User: How can an antibody grip a surface that mixes greasy side chains, polar groups and exposed backbone? The target is a DUF424 domain-containing protein from Caldisphaera.

Target sequence: MSYYINIINLETGEIMISMADKEIIGKKFEQRDGIVIDVDQNFYGSKLVDDEEALIYLKSADILILTGSKIVDMAIKEGIVNPDSVLEINGVKHVQVYKFAF

Starting Fv: VH: EVQLLESGGGLVQPGGSLRLSCAASGFTFSNNAMSWVRQAPGKGLEWVSAISDSGDRTYYADSVKGRFTISRDNSKNTLYLQMNSLRDEDTAVYYCAKIFTFVGAFVFSDWGQGTLVTVSS VL: DIQMTQSPSSLSASVGDRVTITCQASQDIGYALNWYQQRPGKAPKLLIFEATILATGVPSRFSGSGSGTDFTFTISSLQPEDIATYYCQQFITASPTFGQGTKLEIK

Advisor: It must cover the hydrophobic parts without leaving buried polar groups unpaired. All structures and outcomes here are computed, not measured. Numbering runs sequentially along each chain, not by an antibody scheme.

Initially, the heavy chain surrounds the target's terminal Phe102, the light chain reaches target Leu10, Phe43 and Ile63, and both meet target Tyr98. Each round is compared with the reference, the best design so far.

User: Is heavy Tyr59Glu/light Gln27Glu predicted to bind more strongly or more weakly than the start?

Advisor: More weakly. Heavy Tyr59 in CDR-H2 hydrogen-bonds to the backbone of target Phe100 and Ala101, while light Gln27 in CDR-L1 meets target Glu11 and Thr12. The variant has no reliable pose, but glutamate is a poor donor and might also be repelled by Glu11.

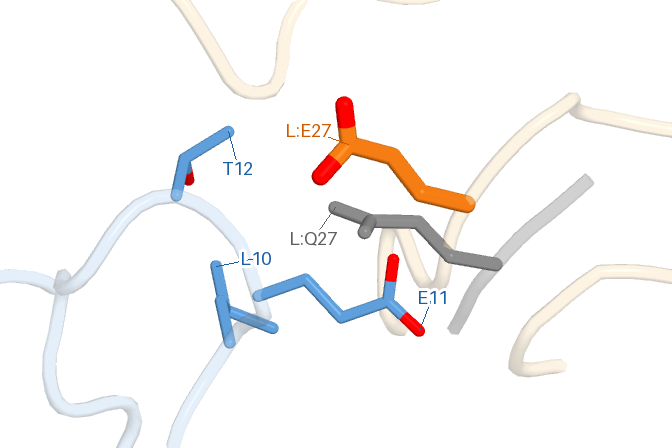
Light Gln27Glu near target Glu11 and Thr12, with the old side chain gray, the new orange and the target blue. Each close-up shows one of several predicted models, with close polar atoms joined by dashes; the text goes by what most predictions agree on, which may be fewer bonds.

User: Does heavy Ala50Pro/light Asp28Ser improve predicted recognition?

Advisor: No, it is essentially unaffected, and the start remains the reference. Heavy position 50 still rests against target Phe102, though heavy Ile99 loses that contact. Light position 28 only grazes target Ile8, Leu10 and Met16 either way, which may explain the tolerance.

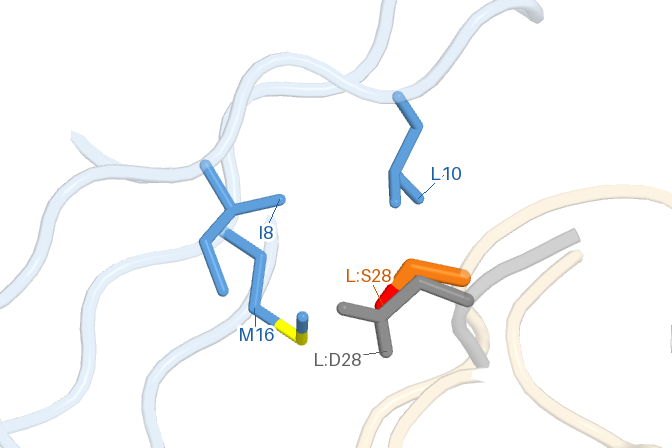
Light Asp28Ser beside target Ile8, Leu10 and Met16.

User: Is heavy Ile51Asp/light Gly30Thr an improvement?

Advisor: No, it is a predicted step backward, with no dependable pose. The original residues only brush the target, heavy Ile51 at Phe102 and light Gly30 at Met16 and Phe43. Burying a charge or restricting a flexible glycine could disturb the loops.

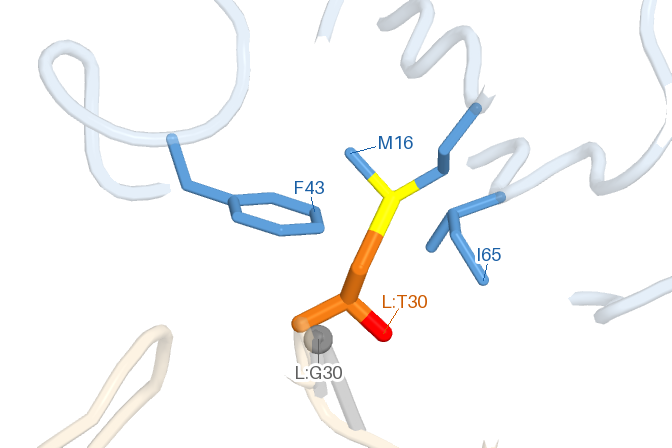
Light Gly30Thr near target Met16, Phe43 and Ile65.

User: Which describes light Tyr31Lys/Ile92Val, stronger or weaker?

Advisor: Far stronger in the prediction, and it becomes the reference. Light Lys31 keeps the tyrosine's contact with target Phe43 but gives up Ile65 and a hydrogen bond to the Asp38 backbone. In CDR-L3, Val92 only skims target Leu10 and Ile63, where isoleucine sat snugly. Meanwhile, light Glu50 gains a hydrogen bond to target His94, and light Phe49 reaches target Leu87. Slimmer side chains may let the light chain settle better, though neither substitution can be credited alone.

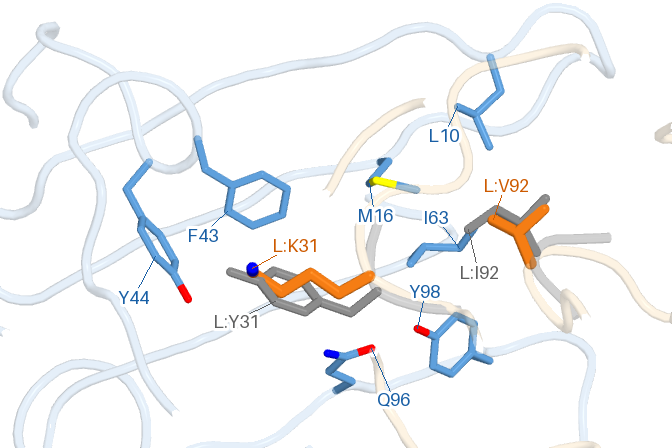
Light Tyr31Lys/Ile92Val among target Leu10, Phe43, Ile63 and Tyr98.

User: Does heavy Ile51Leu/Tyr59Ile improve recognition?

Advisor: No, predicted recognition worsens greatly, so both are dropped. Heavy position 51 stays marginal. Heavy Ile59 still touches target Phe102 but cannot make tyrosine's hydrogen bond to the Phe100 backbone, suggesting that hydrophobic contact alone is insufficient there.

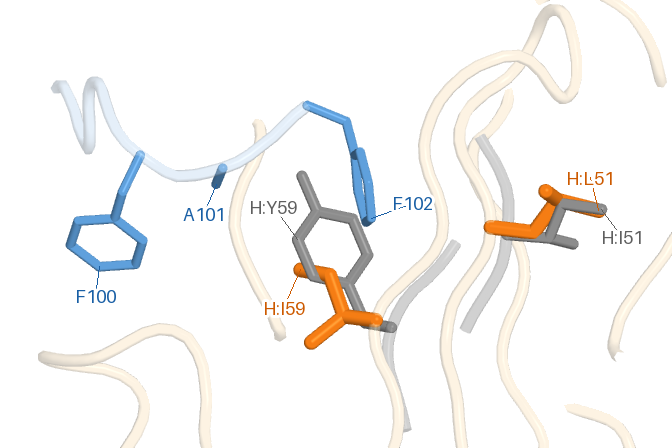
Heavy Ile51Leu/Tyr59Ile beside target Phe100, Ala101 and Phe102.

User: Is light Ala32Ser/Ala55Gln an advance on the reference?

Advisor: No, it is a predicted setback. Light Ser32 keeps alanine's contact with target Tyr98 and adds a hydrogen bond. However, light Gln55 loses alanine's backbone bond to target Arg32, and neighbouring Leu54 loses its bonds to target Gln31 and Arg32. Loosening this edge of CDR-L2 probably outweighs the gain.

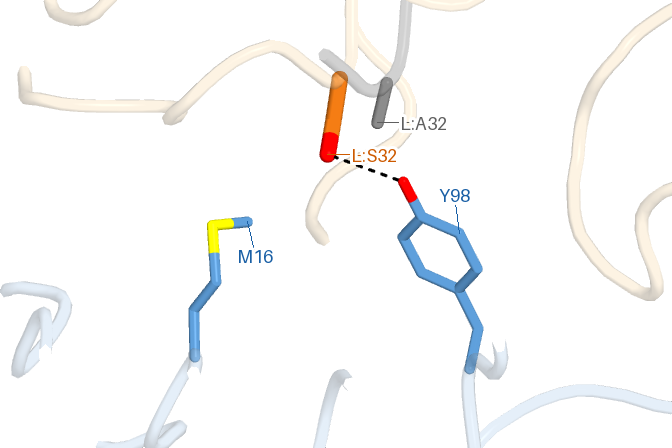
Light Ala32Ser beside target Met16 and Tyr98.

User: Is light Phe91Tyr/Ala94Pro a stronger binder or a weaker one?

Advisor: Stronger, as modelled, making it the new reference. Light Tyr91 keeps its ring against target Tyr98 and now hydrogen-bonds to Gln96, an amide well suited to the added hydroxyl. Light Pro94 touches target Phe100 as alanine did and may stiffen CDR-L3. Either could contribute.

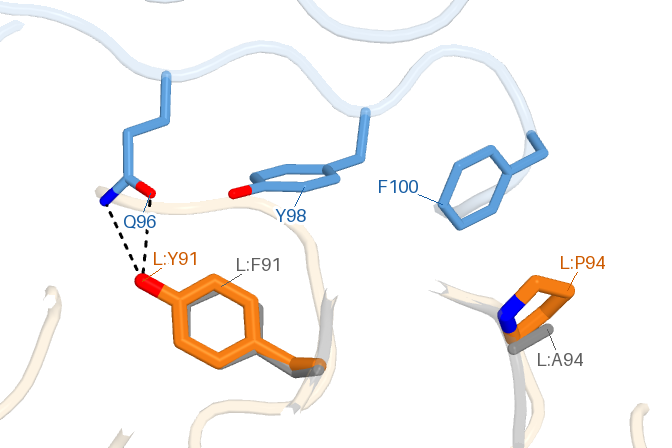
Light Phe91Tyr/Ala94Pro with target Gln96, Tyr98 and Phe100.

User: Does heavy Val103Tyr/light Glu50Ile give better recognition?

Advisor: No, it is computed to be far worse. Heavy Val103 in CDR-H3 fits against target Gln96 and Tyr98, which tyrosine only grazes. Light Ile50 still touches target His94 and Gln96 but forfeits glutamate's hydrogen bonds, plausibly leaving those polar groups covered and unpaired.

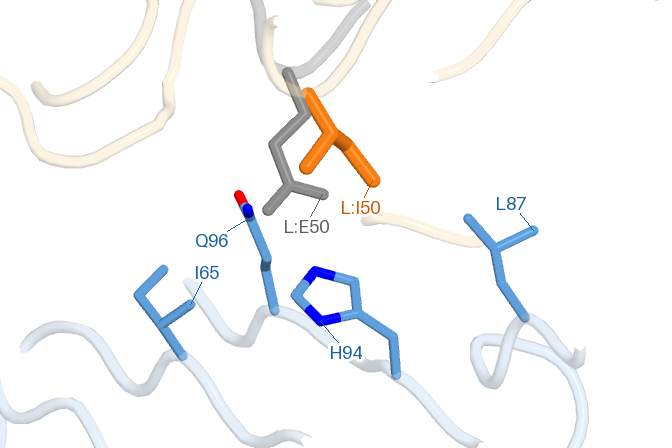
Light Glu50Ile near target Leu87, His94 and Gln96.

User: Is heavy Val103Tyr/light Asp28Trp an improvement?

Advisor: No, it is a large predicted step backward, and the pose is uncertain. Large rings replace the compact heavy valine at target Gln96 and Tyr98 and the light aspartate near target Ile8 and Leu10. Crowding is possible at either spot.

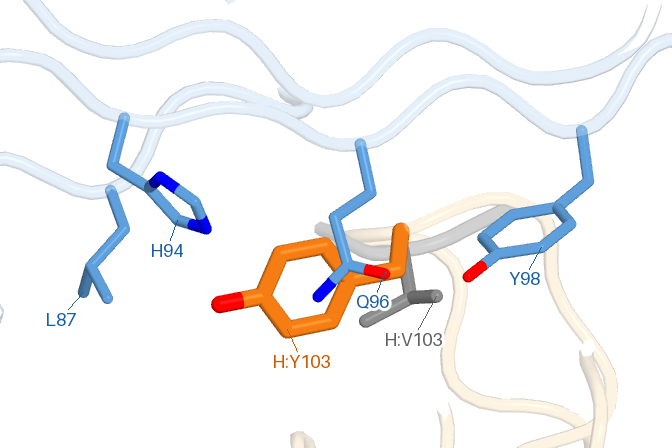
Heavy Val103Tyr near target His94, Gln96 and Tyr98.

User: Is light Asp28Trp/Glu50Ile stronger or weaker?

Advisor: Much weaker by prediction, again without a trustworthy pose. Isoleucine cannot supply the hydrogen bonds to target His94 and Gln96, and tryptophan may not fit where serine did. Every pairing among these two substitutions and heavy Val103Tyr fares badly, suggesting more than one culprit.

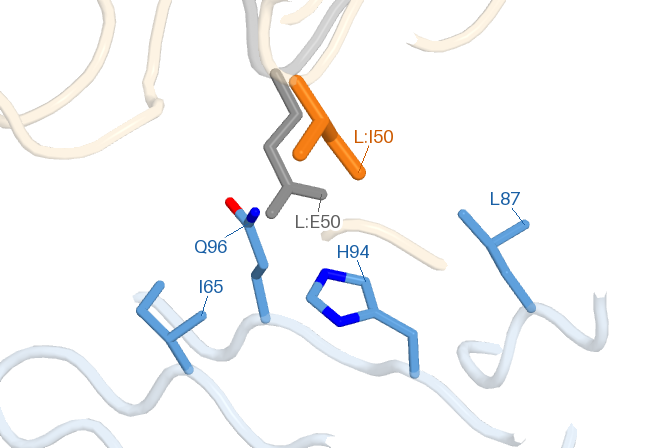
Light Glu50Ile amid target Ile65, Leu87, His94 and Gln96.

User: Does heavy Val103Tyr/Phe106Tyr improve recognition?

Advisor: No, modelled recognition falls sharply, and the reference stands. Heavy Tyr106 meets target Phe102 as phenylalanine did. Heavy Tyr103 touches target Gln96 but loses Tyr98, and light Tyr91 no longer nestles against Gln96. Excess bulk at heavy 103 would fit all its variants, although it is never tested alone.

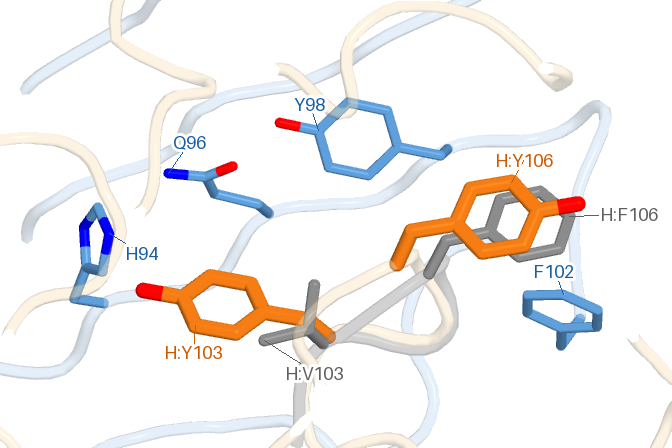
Heavy Val103Tyr/Phe106Tyr with target Gln96, Tyr98 and Phe102.

User: Is heavy Tyr59His/Gly104Asn an improvement?

Advisor: Yes, a predicted improvement, and both carry forward. Heavy His59 gives up tyrosine's contact with target Phe102 and hydrogen-bonds to the backbone of Ala101 instead of Phe100. Heavy Asn104 lies against target Phe102, replacing glycine's backbone bond, and heavy Arg57 shifts a hydrogen bond from the target's Ala101 backbone to that of Lys99. Together they seem to cradle the tail better while keeping a donor at 59.

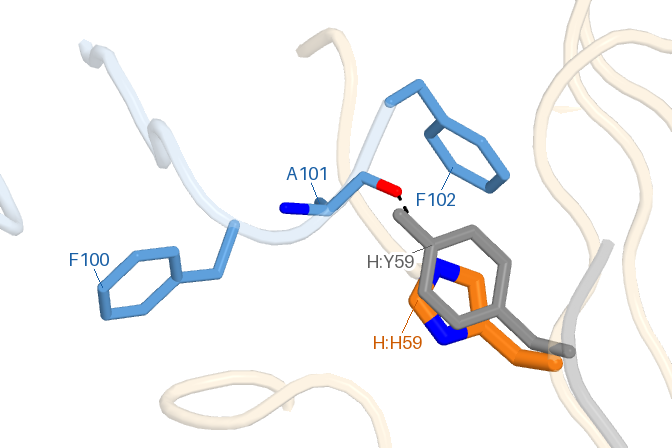
Heavy Tyr59His beside target Phe100, Ala101 and Phe102.

User: Is heavy Phe102Leu/light Thr52Val stronger or weaker?

Advisor: Neither; it is expected to bind about equally, so the reference stays. Leucine covers target Ser85 and Leu87 as the heavy chain's phenylalanine did, so a ring seems optional. Light Val52 still touches target Val36 but loses threonine's hydrogen bond to its backbone, at no evident net cost.

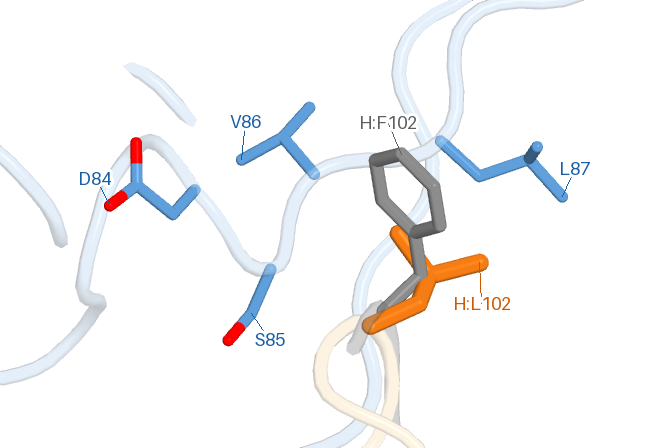
Heavy Phe102Leu near target Ser85 and Leu87.

User: Does heavy His59Tyr/light Val92Leu improve recognition?

Advisor: No, predicted recognition is far poorer, despite added contacts. Heavy Tyr59 bonds to the backbone of target Phe100 as well as Ala101, and light Leu92 presses against target Leu10 and Ile63. However, light Ala32 loses target Tyr98, and heavy Arg57 loses target Lys99. A larger residue at light 92 may prop the interface apart, consistent with the earlier gain when valine replaced isoleucine, but the tyrosine could share the blame.

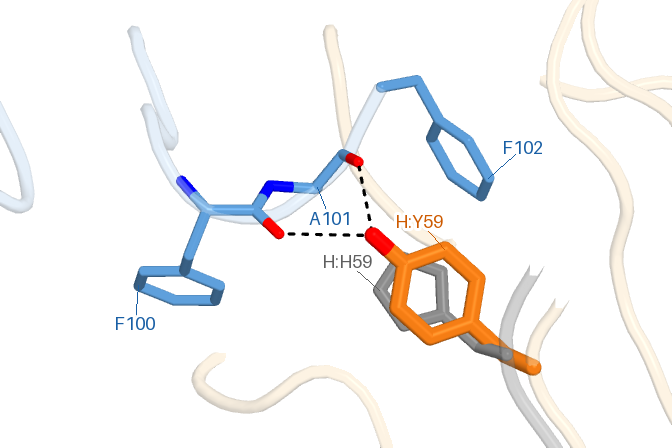
Heavy His59Tyr beside target Phe100, Ala101 and Phe102.

User: Is light Lys31Met/Ile53Val an improvement?

Advisor: No, it is a major predicted step backward. Light Met31 only brushes target Phe43, which lysine contacts firmly, and light Val53 trades target Val36 and Ile89 for Ile35. Heavy-chain contacts with target Ser85 and Gln96 also vanish, hinting that the whole interface shifts.

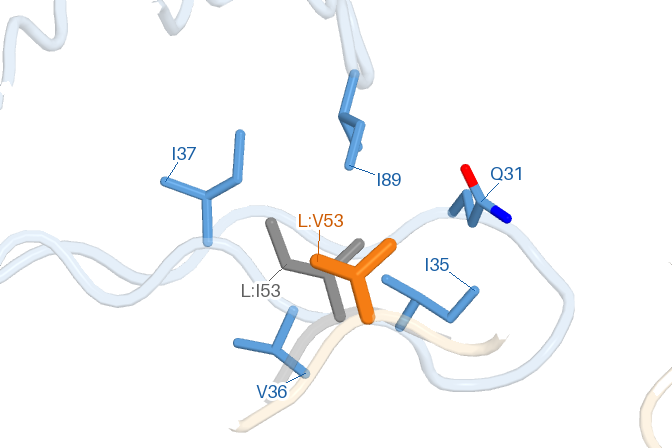
Light Ile53Val near target Ile35, Val36 and Ile89.

User: Which design comes out best overall?

Advisor: The one carrying heavy Tyr59His/Gly104Asn and light Tyr31Lys/Phe91Tyr/Ile92Val/Ala94Pro. It is predicted to bind far better than the start, with a confidently modelled interface.

Its sequence: VH: EVQLLESGGGLVQPGGSLRLSCAASGFTFSNNAMSWVRQAPGKGLEWVSAISDSGDRTHYADSVKGRFTISRDNSKNTLYLQMNSLRDEDTAVYYCAKIFTFVNAFVFSDWGQGTLVTVSS VL: DIQMTQSPSSLSASVGDRVTITCQASQDIGKALNWYQQRPGKAPKLLIFEATILATGVPSRFSGSGSGTDFTFTISSLQPEDIATYYCQQYVTPSPTFGQGTKLEIK

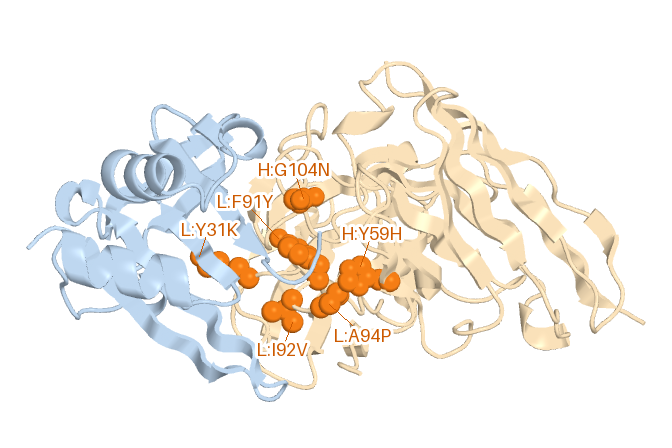
The final complex, with the target pale blue, the binder pale orange and side chains that differ from the start as orange spheres.

User: What does this target want from a binder?

Advisor: The predictions favor a close-fitting pocket for target Phe102, lined by heavy Ala33, Ala50, Ser52, Ile99, Asn104 and Phe106, with donors such as heavy Arg57 and His59 holding the tail's backbone. Target His94 and Gln96 suit hydrogen-bonding partners, here light Glu50 and Tyr91, with the latter's ring against target Tyr98.

Elsewhere they favor measured size: valine at heavy 103 and light 92, lysine at light 31 against target Phe43, and isoleucine at light 53 against target Val36 and Ile89. Heavy 102 accepts phenylalanine or leucine, and light Ala55 goes with intact backbone bonds to target Arg32.

They disfavor large rings at heavy 103 or light 28, purely hydrophobic residues at heavy 59 or light 50, and the tested acidic substitutions at heavy 51, heavy 59 and light 27. Since all substitutions come in pairs, these single-position preferences are inferences. Extra contacts are best avoided when they cost the existing fit.